Nanobody mutations against a bacterial anti-sigma factor antagonist

The target was a bacterial anti-sigma factor antagonist, possibly a single domain of it. The site consisted of an exposed β-strand edge and a neighboring acidic helix, with hydrophobic side chains lying between them. Every structure here, and every gain, loss or lack of effect, was computed rather than measured.

Target sequence: MAMRGSLVIGLNTDLDHHLADEIREVIDEVVEERGIRSIIFDFSKVTFMDSSGIGLIMGRYKKMHRTGRIAIVSPCRNVERILQISGLYKIVTVFGELGEAIESCEVHDDQICAGGGRNNAKY

Starting nanobody sequence: QVQLQESGGGLVQAGGSLRLSCAASGNISDFPLMGWYRQAPGKEREFVAGIRPGITLYADSVKGRFTISRDNAKNTVYLQMNSLKPEDTAVYYCAATSRSLGQKYWGQGTQVTVSS

Folding the sequences together gives this model.
């Protein structure tokens, strides 16, 4: 079974519709190569996210056929509140540090290989 | 026509560092995404790192060890590679994607060899 790594995306500005569109295009270009099963967003420099950011995360989860994992690292208080209100906590996992997210996503690849696992990730 | 010139490859011991450079020239109107891919013998080319305004991307196998940066005035992208491992041995290719031209351009590659 081929195990692929995660894509780590560093965001250096707030996640509005302009950045969300650029991220979508970049991810599609890179991830079309086989093997990337998890996306880790580094939110350590992000202070604001609007509905375009919510839509980006939701849409990427759907494109990964709900079998991949999405992690959000170091969200600030404003972003955490948005994650709660939007319901994104149901489909993403939040970590305080990047190393934790990378380690967790490596273990996730074993769950994809089960084939008959539960709906959605455990989180 | 767009040309990408890589430099900085070589032989280094495990744990060592190298810095790759990629200068873009030619008929370039924009380069919204520049980055690095690598290909080890007998393997498929794989993504390493990318950069555009507001966004950096890394394969998880290199995050924390490799740092991508860009000097817009020189139209040059850099890959600082620290804590190199033998599995980092590959030909490293610079790539640039022009959104206005709808094309992806590749350099000729620079060899990186990490000995144990």
């Amino acid at each position: 079974m081929a195990m692929r790594g995660s894509l780590v995306i560093g965001l250096n500005t707030d996640l509005d519709h302009h950045l969300a569109d650029e991220i979508r295009e970049v991810i599609d270009e890179v991830v079309e190569e086989r093997g990337i099963r998890s996306i880790i967003f580094d939110f350590s420099k992000v202070t604001f996210m609007d509905s375009s950011g919510i839509g980006l995360i939701m849409g990427r989860y759907k494109k990964m056929h709900r079998t991949g994992r999405i992690a959000i690292v170091s969200p600030c208080r404003n972003v955490e509140r948005i994650l709660q209100i939007s319901g994104l906590y149901k489909i993403v996992t939040v970590f305080g540090e990047l190393g934790e997210a990378i380690e967790s996503c490596e273990v996730h690849d074993d769950q994809i290989c089960a084939g008959g696992g539960r709906n959605n990730a455990k989180y | 026509q767009v040309q990408l010139q890589e430099s900085g490859g070589g032989l280094v011991q495990a744990g060592g560092s190298l810095r790759l450079s990629c200068a873009a020239s030619g008929n370039i109107s924009d380069f919204p995404l520049m980055g690095w891919y690598r290909q080890a013998p007998g393997k498929e080319r794989e993504f390493v790192a990318g950069i555009r305004p507001g966004i950096t991307l890394y394969a998880d196998s290199v995050k924390g060890r490799f740092t991508i940066s860009r000097d817009n005035a020189k139209n040059t992208v850099y890959l600082q590679m620290n804590s190199l491992k033998p599995e980092d041995t590959a030909v490293y290719y610079c790539a640039a994607t022009s959104r206005s031209l709808g094309q992806k351009y590749w350099g000729q590659g620079t060899q990186v060899t990490v000995s144990s």

Residues are numbered sequentially along each chain, not by an antibody scheme. In the starting model, the binder's CDR2 and the framework just after it ran along the target strand, with backbone hydrogen bonds from Gly54, Thr56, Tyr58 and Asp60 to target Asn12, Gly10, Val8 and Ser6, respectively. Binder Leu33, Phe47, Ile55 and Leu57 covered the hydrophobic surface formed by target Leu7, Leu19, Ile23, Val26 and Val30. Binder Arg52, Arg99 and Lys104 formed salt bridges to Glu22, Glu25 and Glu29 on the target helix. Each mutant was made from, and compared with, the best nanobody up to that point, called the parent.

1. Aspartate in place of Gly54, in CDR2, was computed to be favorable. The backbone hydrogen bond to target Asn12 survived, and the new side chain rested against target Thr13. That added contact may have outweighed the cost of bringing a carboxylate near target Glu22. This mutant became the parent.

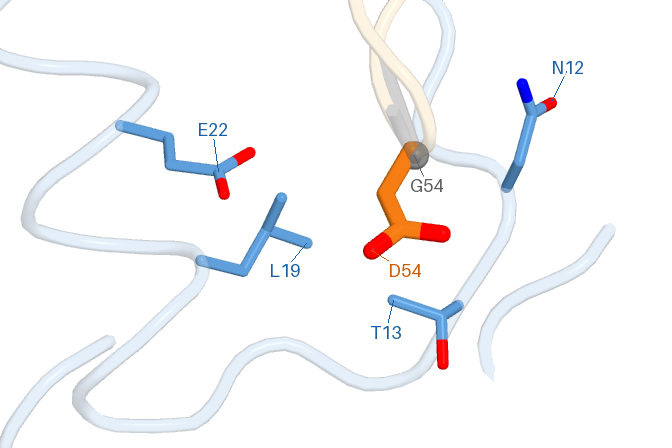
Aspartate (orange) in place of Gly54 (gray), with target Asn12, Thr13, Leu19 and Glu22 in blue. In every panel, a dashed line is a polar contact in that particular model; only those that persist from model to model count as bonds in the text.

2. Glycine in place of Leu33 in CDR1, with glutamate, methionine and arginine in place of Asp54, Ile55 and Thr56, scored far below the parent. No reliable binding pose emerged. In the parent, Leu33 had covered target Val26, Ile55 had sat against the helix, and its two neighbors had hydrogen-bonded to the strand. Both halves of the site were probably disturbed, but no single mutation could be blamed.

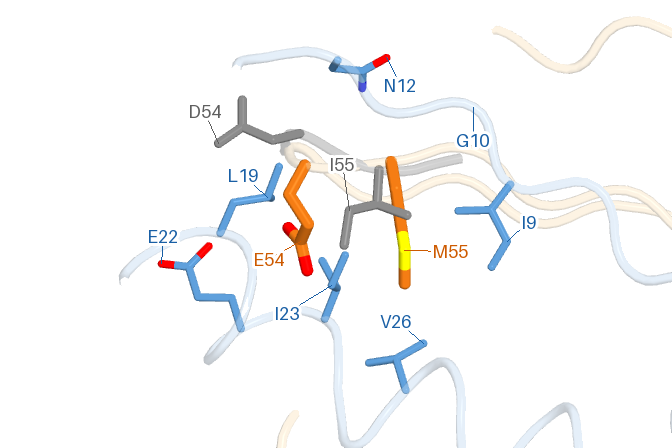
Glutamate and methionine in place of Asp54 and Ile55, with target Asn12, Leu19, Glu22 and Ile23.

3. Alanine in place of Tyr58, in CDR2, gave a much poorer predicted binder, which could not be placed on the target with confidence. Tyr58 had bonded to target Val8 through its backbone, as alanine also could, so that contact did not explain the loss. The ring may have helped hold this stretch of the nanobody in shape.

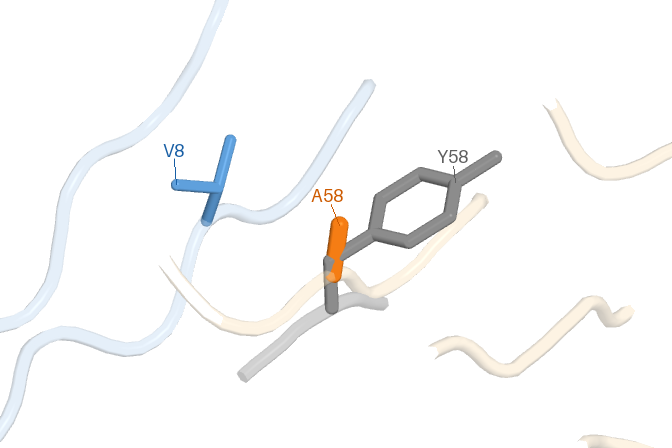
Alanine in place of Tyr58, with target Val8.

4. Serine in place of Arg99, in CDR3, was expected to reduce affinity. The arginine had lain against target Glu25, whereas serine made no lasting contact. New contacts from binder Leu57 to target Ile9 and binder Asp60 to target Ile102 did not compensate. A long, positive side chain presumably suited the acidic helix better.

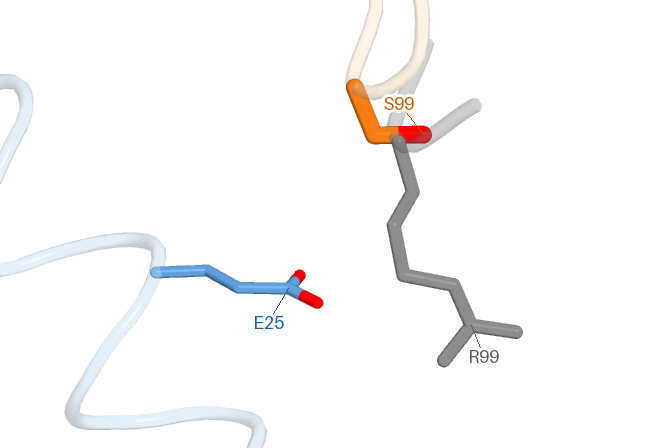
Serine in place of Arg99, with target Glu25.

5. Tyrosine and arginine in place of Ile55 and Tyr58, with glycine and valine in place of Arg99 and Lys104, were predicted to destabilize the complex severely. The mutant had no dependable pose. It gave up the isoleucine that had fitted against target Leu19, Glu22 and Ile23, the ring at position 58, and positive CDR3 charges near target Glu25 and Glu29. Any of these losses could have contributed.

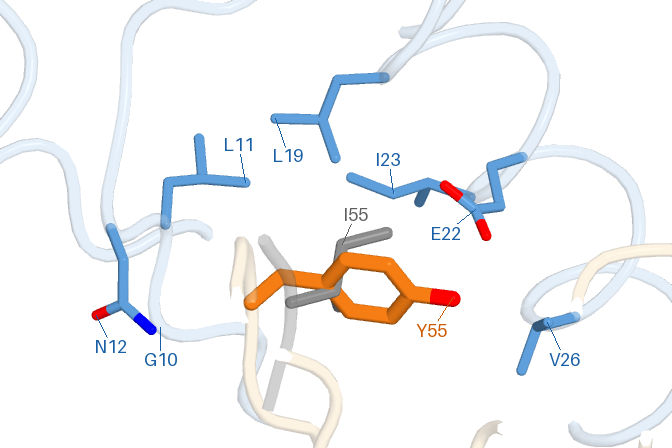
Tyrosine in place of Ile55, with target Leu19, Glu22, Ile23 and Val26.

6. Tyrosine in place of Leu33, with tryptophan, arginine and valine in place of Thr56, Leu57 and Tyr58, was computed to be highly unfavorable. The binding mode was left uncertain. Binder Leu57 had lain against target Leu7 and Val26, an unlikely home for a charge, and its neighbors had paired with the target strand. The effects of the four mutations could not be separated.

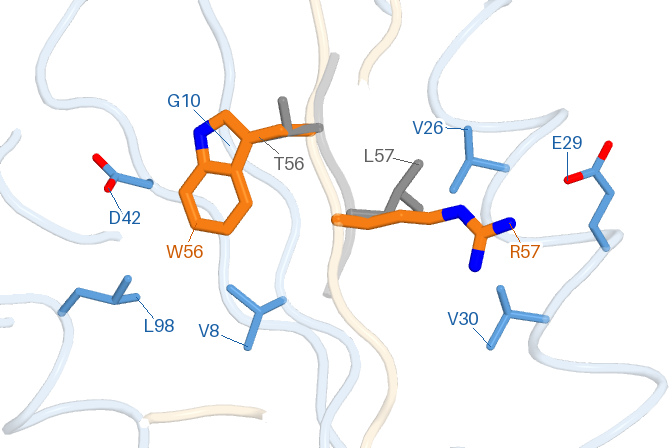
Tryptophan and arginine in place of Thr56 and Leu57, with target Val8, Gly10, Val26 and Val30.

7. Aspartate in place of Thr97, in CDR3, scored far below the parent. Threonine had sat against target Glu29, so the mutation put two carboxylates side by side, and repulsion was the likely cause. Binder Phe47 also lost target Val30, and binder Arg52 lost target Glu22 and Glu25, although CDR2 gained contacts with target Ile9 and Leu19.

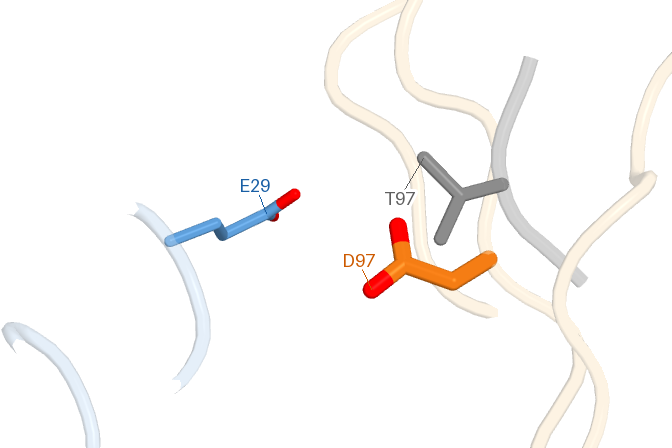
Aspartate in place of Thr97, with target Glu29.

8. Leucine in place of Pro32, in CDR1, was expected to enhance affinity. Proline had made no persistent contact, while leucine just reached target Glu25 and Val26. Binder Tyr37 gained a hydrogen bond to target Glu33, and binder Asp54 and Ile55 met target Leu19 and Ile9, though Arg52 and Asp54 gave up other contacts. With so light a touch from the leucine, the benefit may have come partly from this resettling. The mutant became the parent, carrying Leu32 and Asp54.

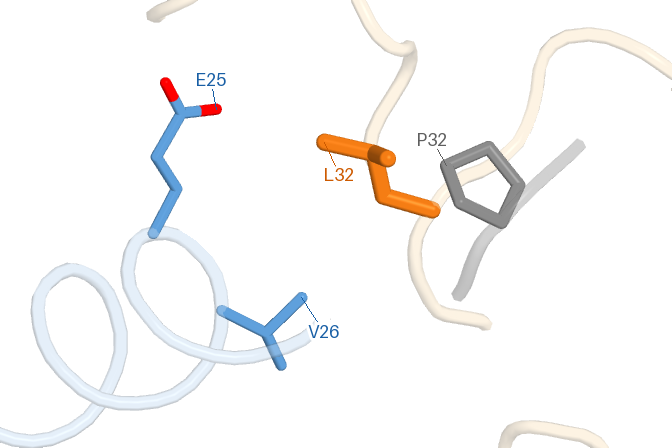
Leucine in place of Pro32, with target Glu25 and Val26.

9. Lysine in place of Tyr58 was predicted to destabilize the complex greatly. The backbone bond to target Val8 remained, but binder Ile55 and Leu57 lost their hold on target Ile9 and Val26, and the framework's salt bridges rearranged. As with alanine, removing the ring may have left the surrounding segment less well supported.

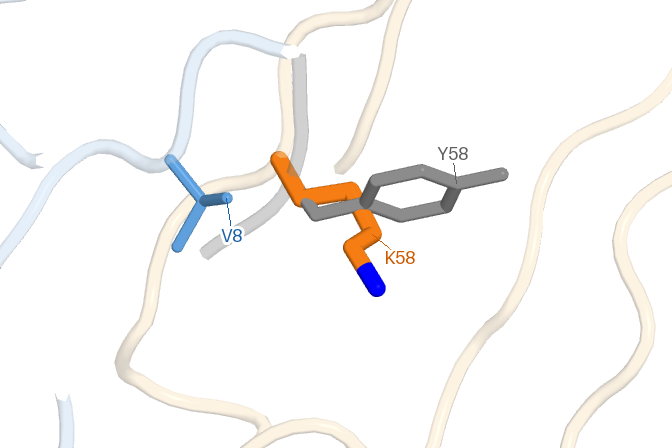
Lysine in place of Tyr58, with target Val8.

10. Threonine in place of Ser98, in CDR3, scored about level with the parent. Neither residue engaged the target consistently, so the extra methyl group apparently had little to act on. Serine was retained.

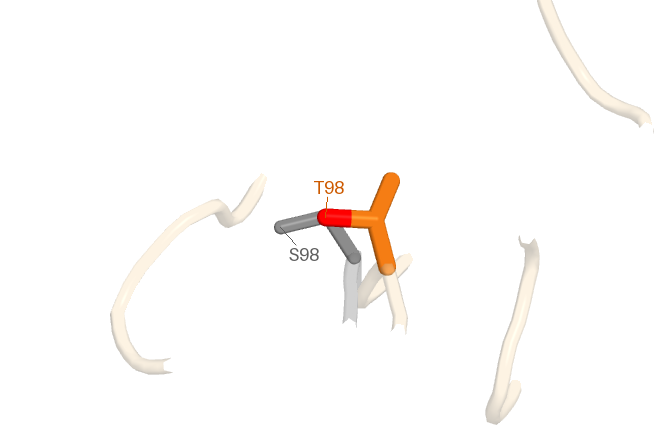
Threonine in place of Ser98, with no target residue near enough to draw.

11. Phenylalanine in place of Tyr58 was computed to be roughly neutral. The backbone bond to target Val8 held, and the only contact lost was between binder Thr97 and target Glu29. Set beside alanine and lysine, this suggested that the aromatic ring mattered and its hydroxyl was dispensable. The parent kept its tyrosine.

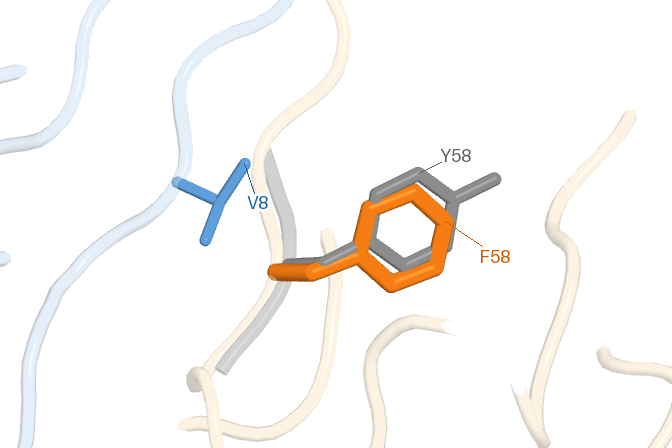
Phenylalanine in place of Tyr58, with target Val8.

12. Arginine in place of both Leu32 and Pro53, tyrosine in place of Leu33 and valine in place of Arg99 made a far poorer predicted binder. The tyrosine spread across target Val26, Glu29 and Val30, but the new arginines only grazed the helix glutamates. Gone were the backbone hydrogen bond from Pro53 to target Asn12 and the salt bridge that Arg99 made to target Glu22 in this parent. Adding positive charge near the helix was evidently not enough in this combination.

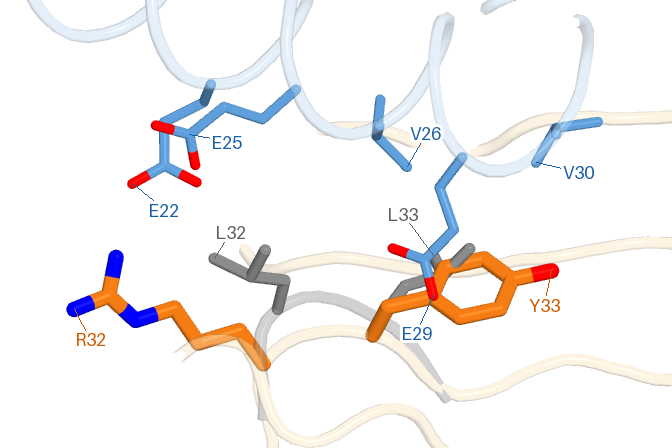
Arginine and tyrosine in place of Leu32 and Leu33, with target Glu22, Glu25, Val26, Glu29 and Val30.

13. Tryptophan in place of Leu33 was expected to reduce affinity sharply. Leucine had covered target Val26, whereas the indole lay against target Glu29, exchanging a hydrophobic partner for a charged one. CDR2 contacts shifted too, with binder Arg52 gaining target Glu22 and Glu25 while Ile55 lost target Ile9. The ring was probably too bulky for the leucine's space.

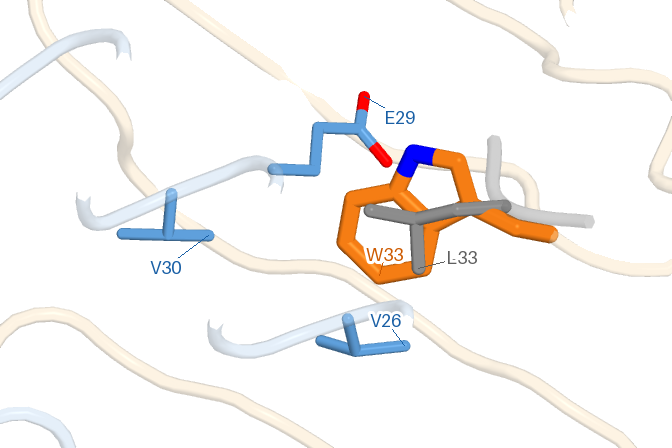
Tryptophan in place of Leu33, with target Val26, Glu29 and Val30.

14. Proline in place of Arg99 scored below the parent. The salt bridge to target Glu22 gave way to a faint contact with target Glu25, and binder Tyr37 separated from target Glu33. Proline may also have constrained the loop, but the similar result with serine pointed to loss of the arginine as the shared cause.

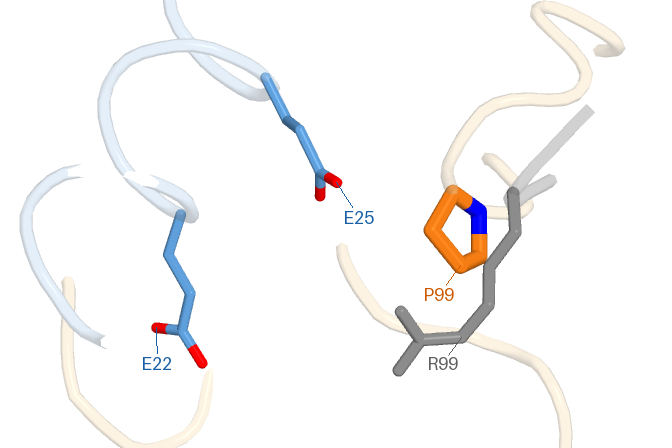
Proline in place of Arg99, with target Glu22 and Glu25.

15. Asparagine in place of Ser29 in CDR1, with aspartate, arginine and serine in place of Ser100, Leu101 and Gly102 in CDR3, was predicted to stabilize the complex. None of the old residues had held a contact, and of the new ones only Arg101 did, lying against target Asp28 and Glu29. Binder Ile55 also exchanged target Ile9 for Leu19 and Glu22. An arginine reaching this acidic patch was a plausible source of the gain, though it was never tested alone. All four mutations passed into the new parent.

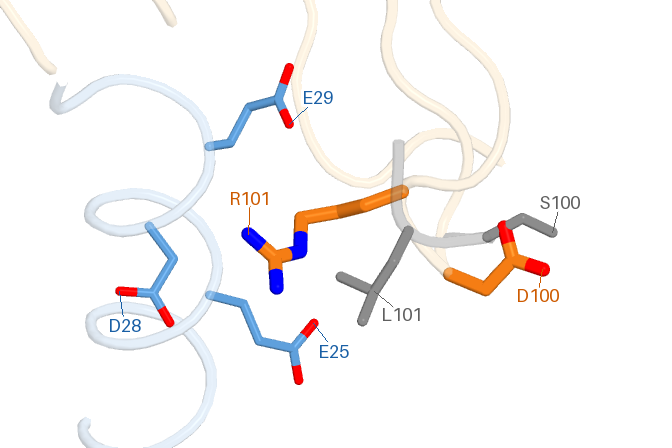
Aspartate and arginine in place of Ser100 and Leu101, with target Glu25, Asp28 and Glu29.

16. Phenylalanine in place of both Asp54 and Tyr58, with lysine and glutamine in place of Thr56 and Leu57, was computed to be strongly unfavorable. No trustworthy pose was found. The old residues had bonded to target Asn12, Gly10 and Val8 and covered target Leu7 and Val26. Since Phe58 alone had been tolerated in an earlier parent, suspicion fell on the other three mutations, including the polar glutamine at a hydrophobic position.

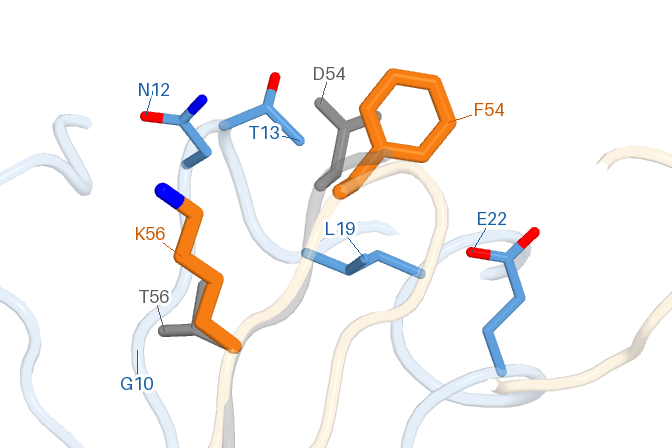
Phenylalanine and lysine in place of Asp54 and Thr56, overlaid on the parent's pose, with target Gly10, Asn12 and Thr13.

17. Phenylalanine in place of Leu57, in CDR2, was expected to leave affinity about unchanged. The ring kept target Leu7 and Val26 and reached Ile9 as well, but binder Arg52 and Ile55 lost contacts with the helix. Gains and losses seemed to cancel, and leucine stayed.

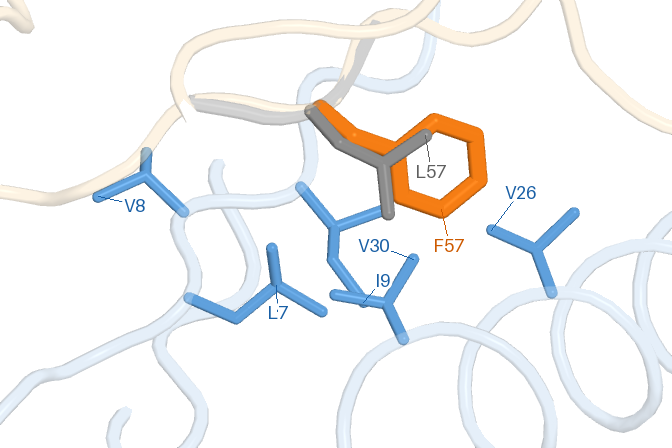
Phenylalanine in place of Leu57, with target Leu7, Ile9 and Val26.

18. Tryptophan in place of Leu57 gave a much poorer predicted binder. The indole added target Ile9 and Val30 to the leucine's partners, Leu7 and Val26, so its own contacts did not explain the result. Binder Leu32 lost target Val26 and binder Asp60 lost target Ile102, hinting that the larger ring wedged the surfaces apart.

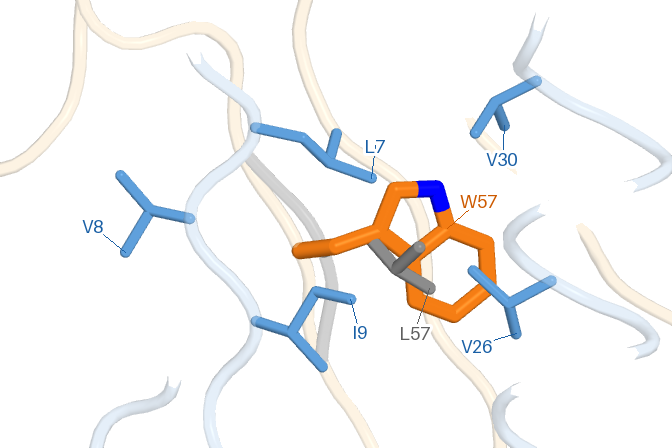
Tryptophan in place of Leu57, with target Leu7, Ile9, Val26 and Val30.

19. Glutamate in place of Leu32 was predicted to destabilize the complex. In this parent, leucine sat against target Glu25 and Val26. Glutamate kept the Val26 contact but brought its charge close to target Glu22, and several CDR2 contacts rearranged. Repulsion from the acidic helix was a likely explanation, and the mutation was not kept.

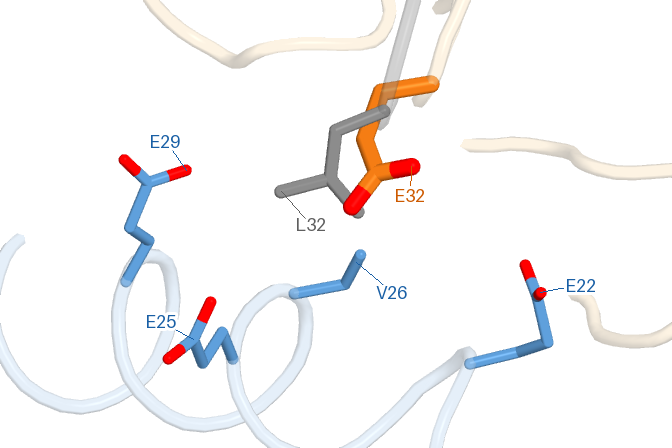
Glutamate in place of Leu32, with target Glu22, Glu25, Val26 and Glu29.

The best design overall was mutant 15, a far better predicted binder than the starting nanobody, with a confidently modelled interface. It carried Asn29, Leu32, Asp54, Asp100, Arg101 and Ser102.

Final nanobody sequence: QVQLQESGGGLVQAGGSLRLSCAASGNINDFLLMGWYRQAPGKEREFVAGIRPDITLYADSVKGRFTISRDNAKNTVYLQMNSLKPEDTAVYYCAATSRDRSQKYWGQGTQVTVSS

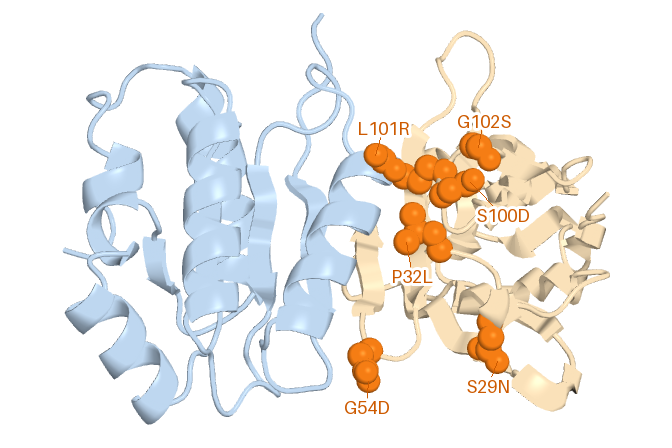
The whole final complex, with the target pale blue, the binder pale orange and side chains that differ from the start as orange spheres.

Against this target, the predictions favored a binder that paired its backbone with the exposed strand through positions 54, 56, 58 and 60, with aspartate preferred to glycine at 54 and an aromatic ring, tyrosine or phenylalanine, at 58. Between strand and helix they favored hydrophobic side chains of moderate size, supplied by binder Leu32, Phe47, Ile55 and Leu57, while framework Lys63 rested on target Val8 and Leu98. Position 57 accepted phenylalanine without benefit.

Along the acidic helix, the predictions favored basic or neutral polar partners: binder Arg52 at target Glu22, and binder Thr97, Arg101 and Lys104 around target Asp28 and Glu29. Binder Leu33 and Arg99 fared better than their replacements, although neither held a steady contact in the final model. The changes to avoid, by these predictions, were acidic residues at 32 or 97, tryptophan at 33 or 57, loss of the ring at 58, and rewriting several CDR2 residues at once.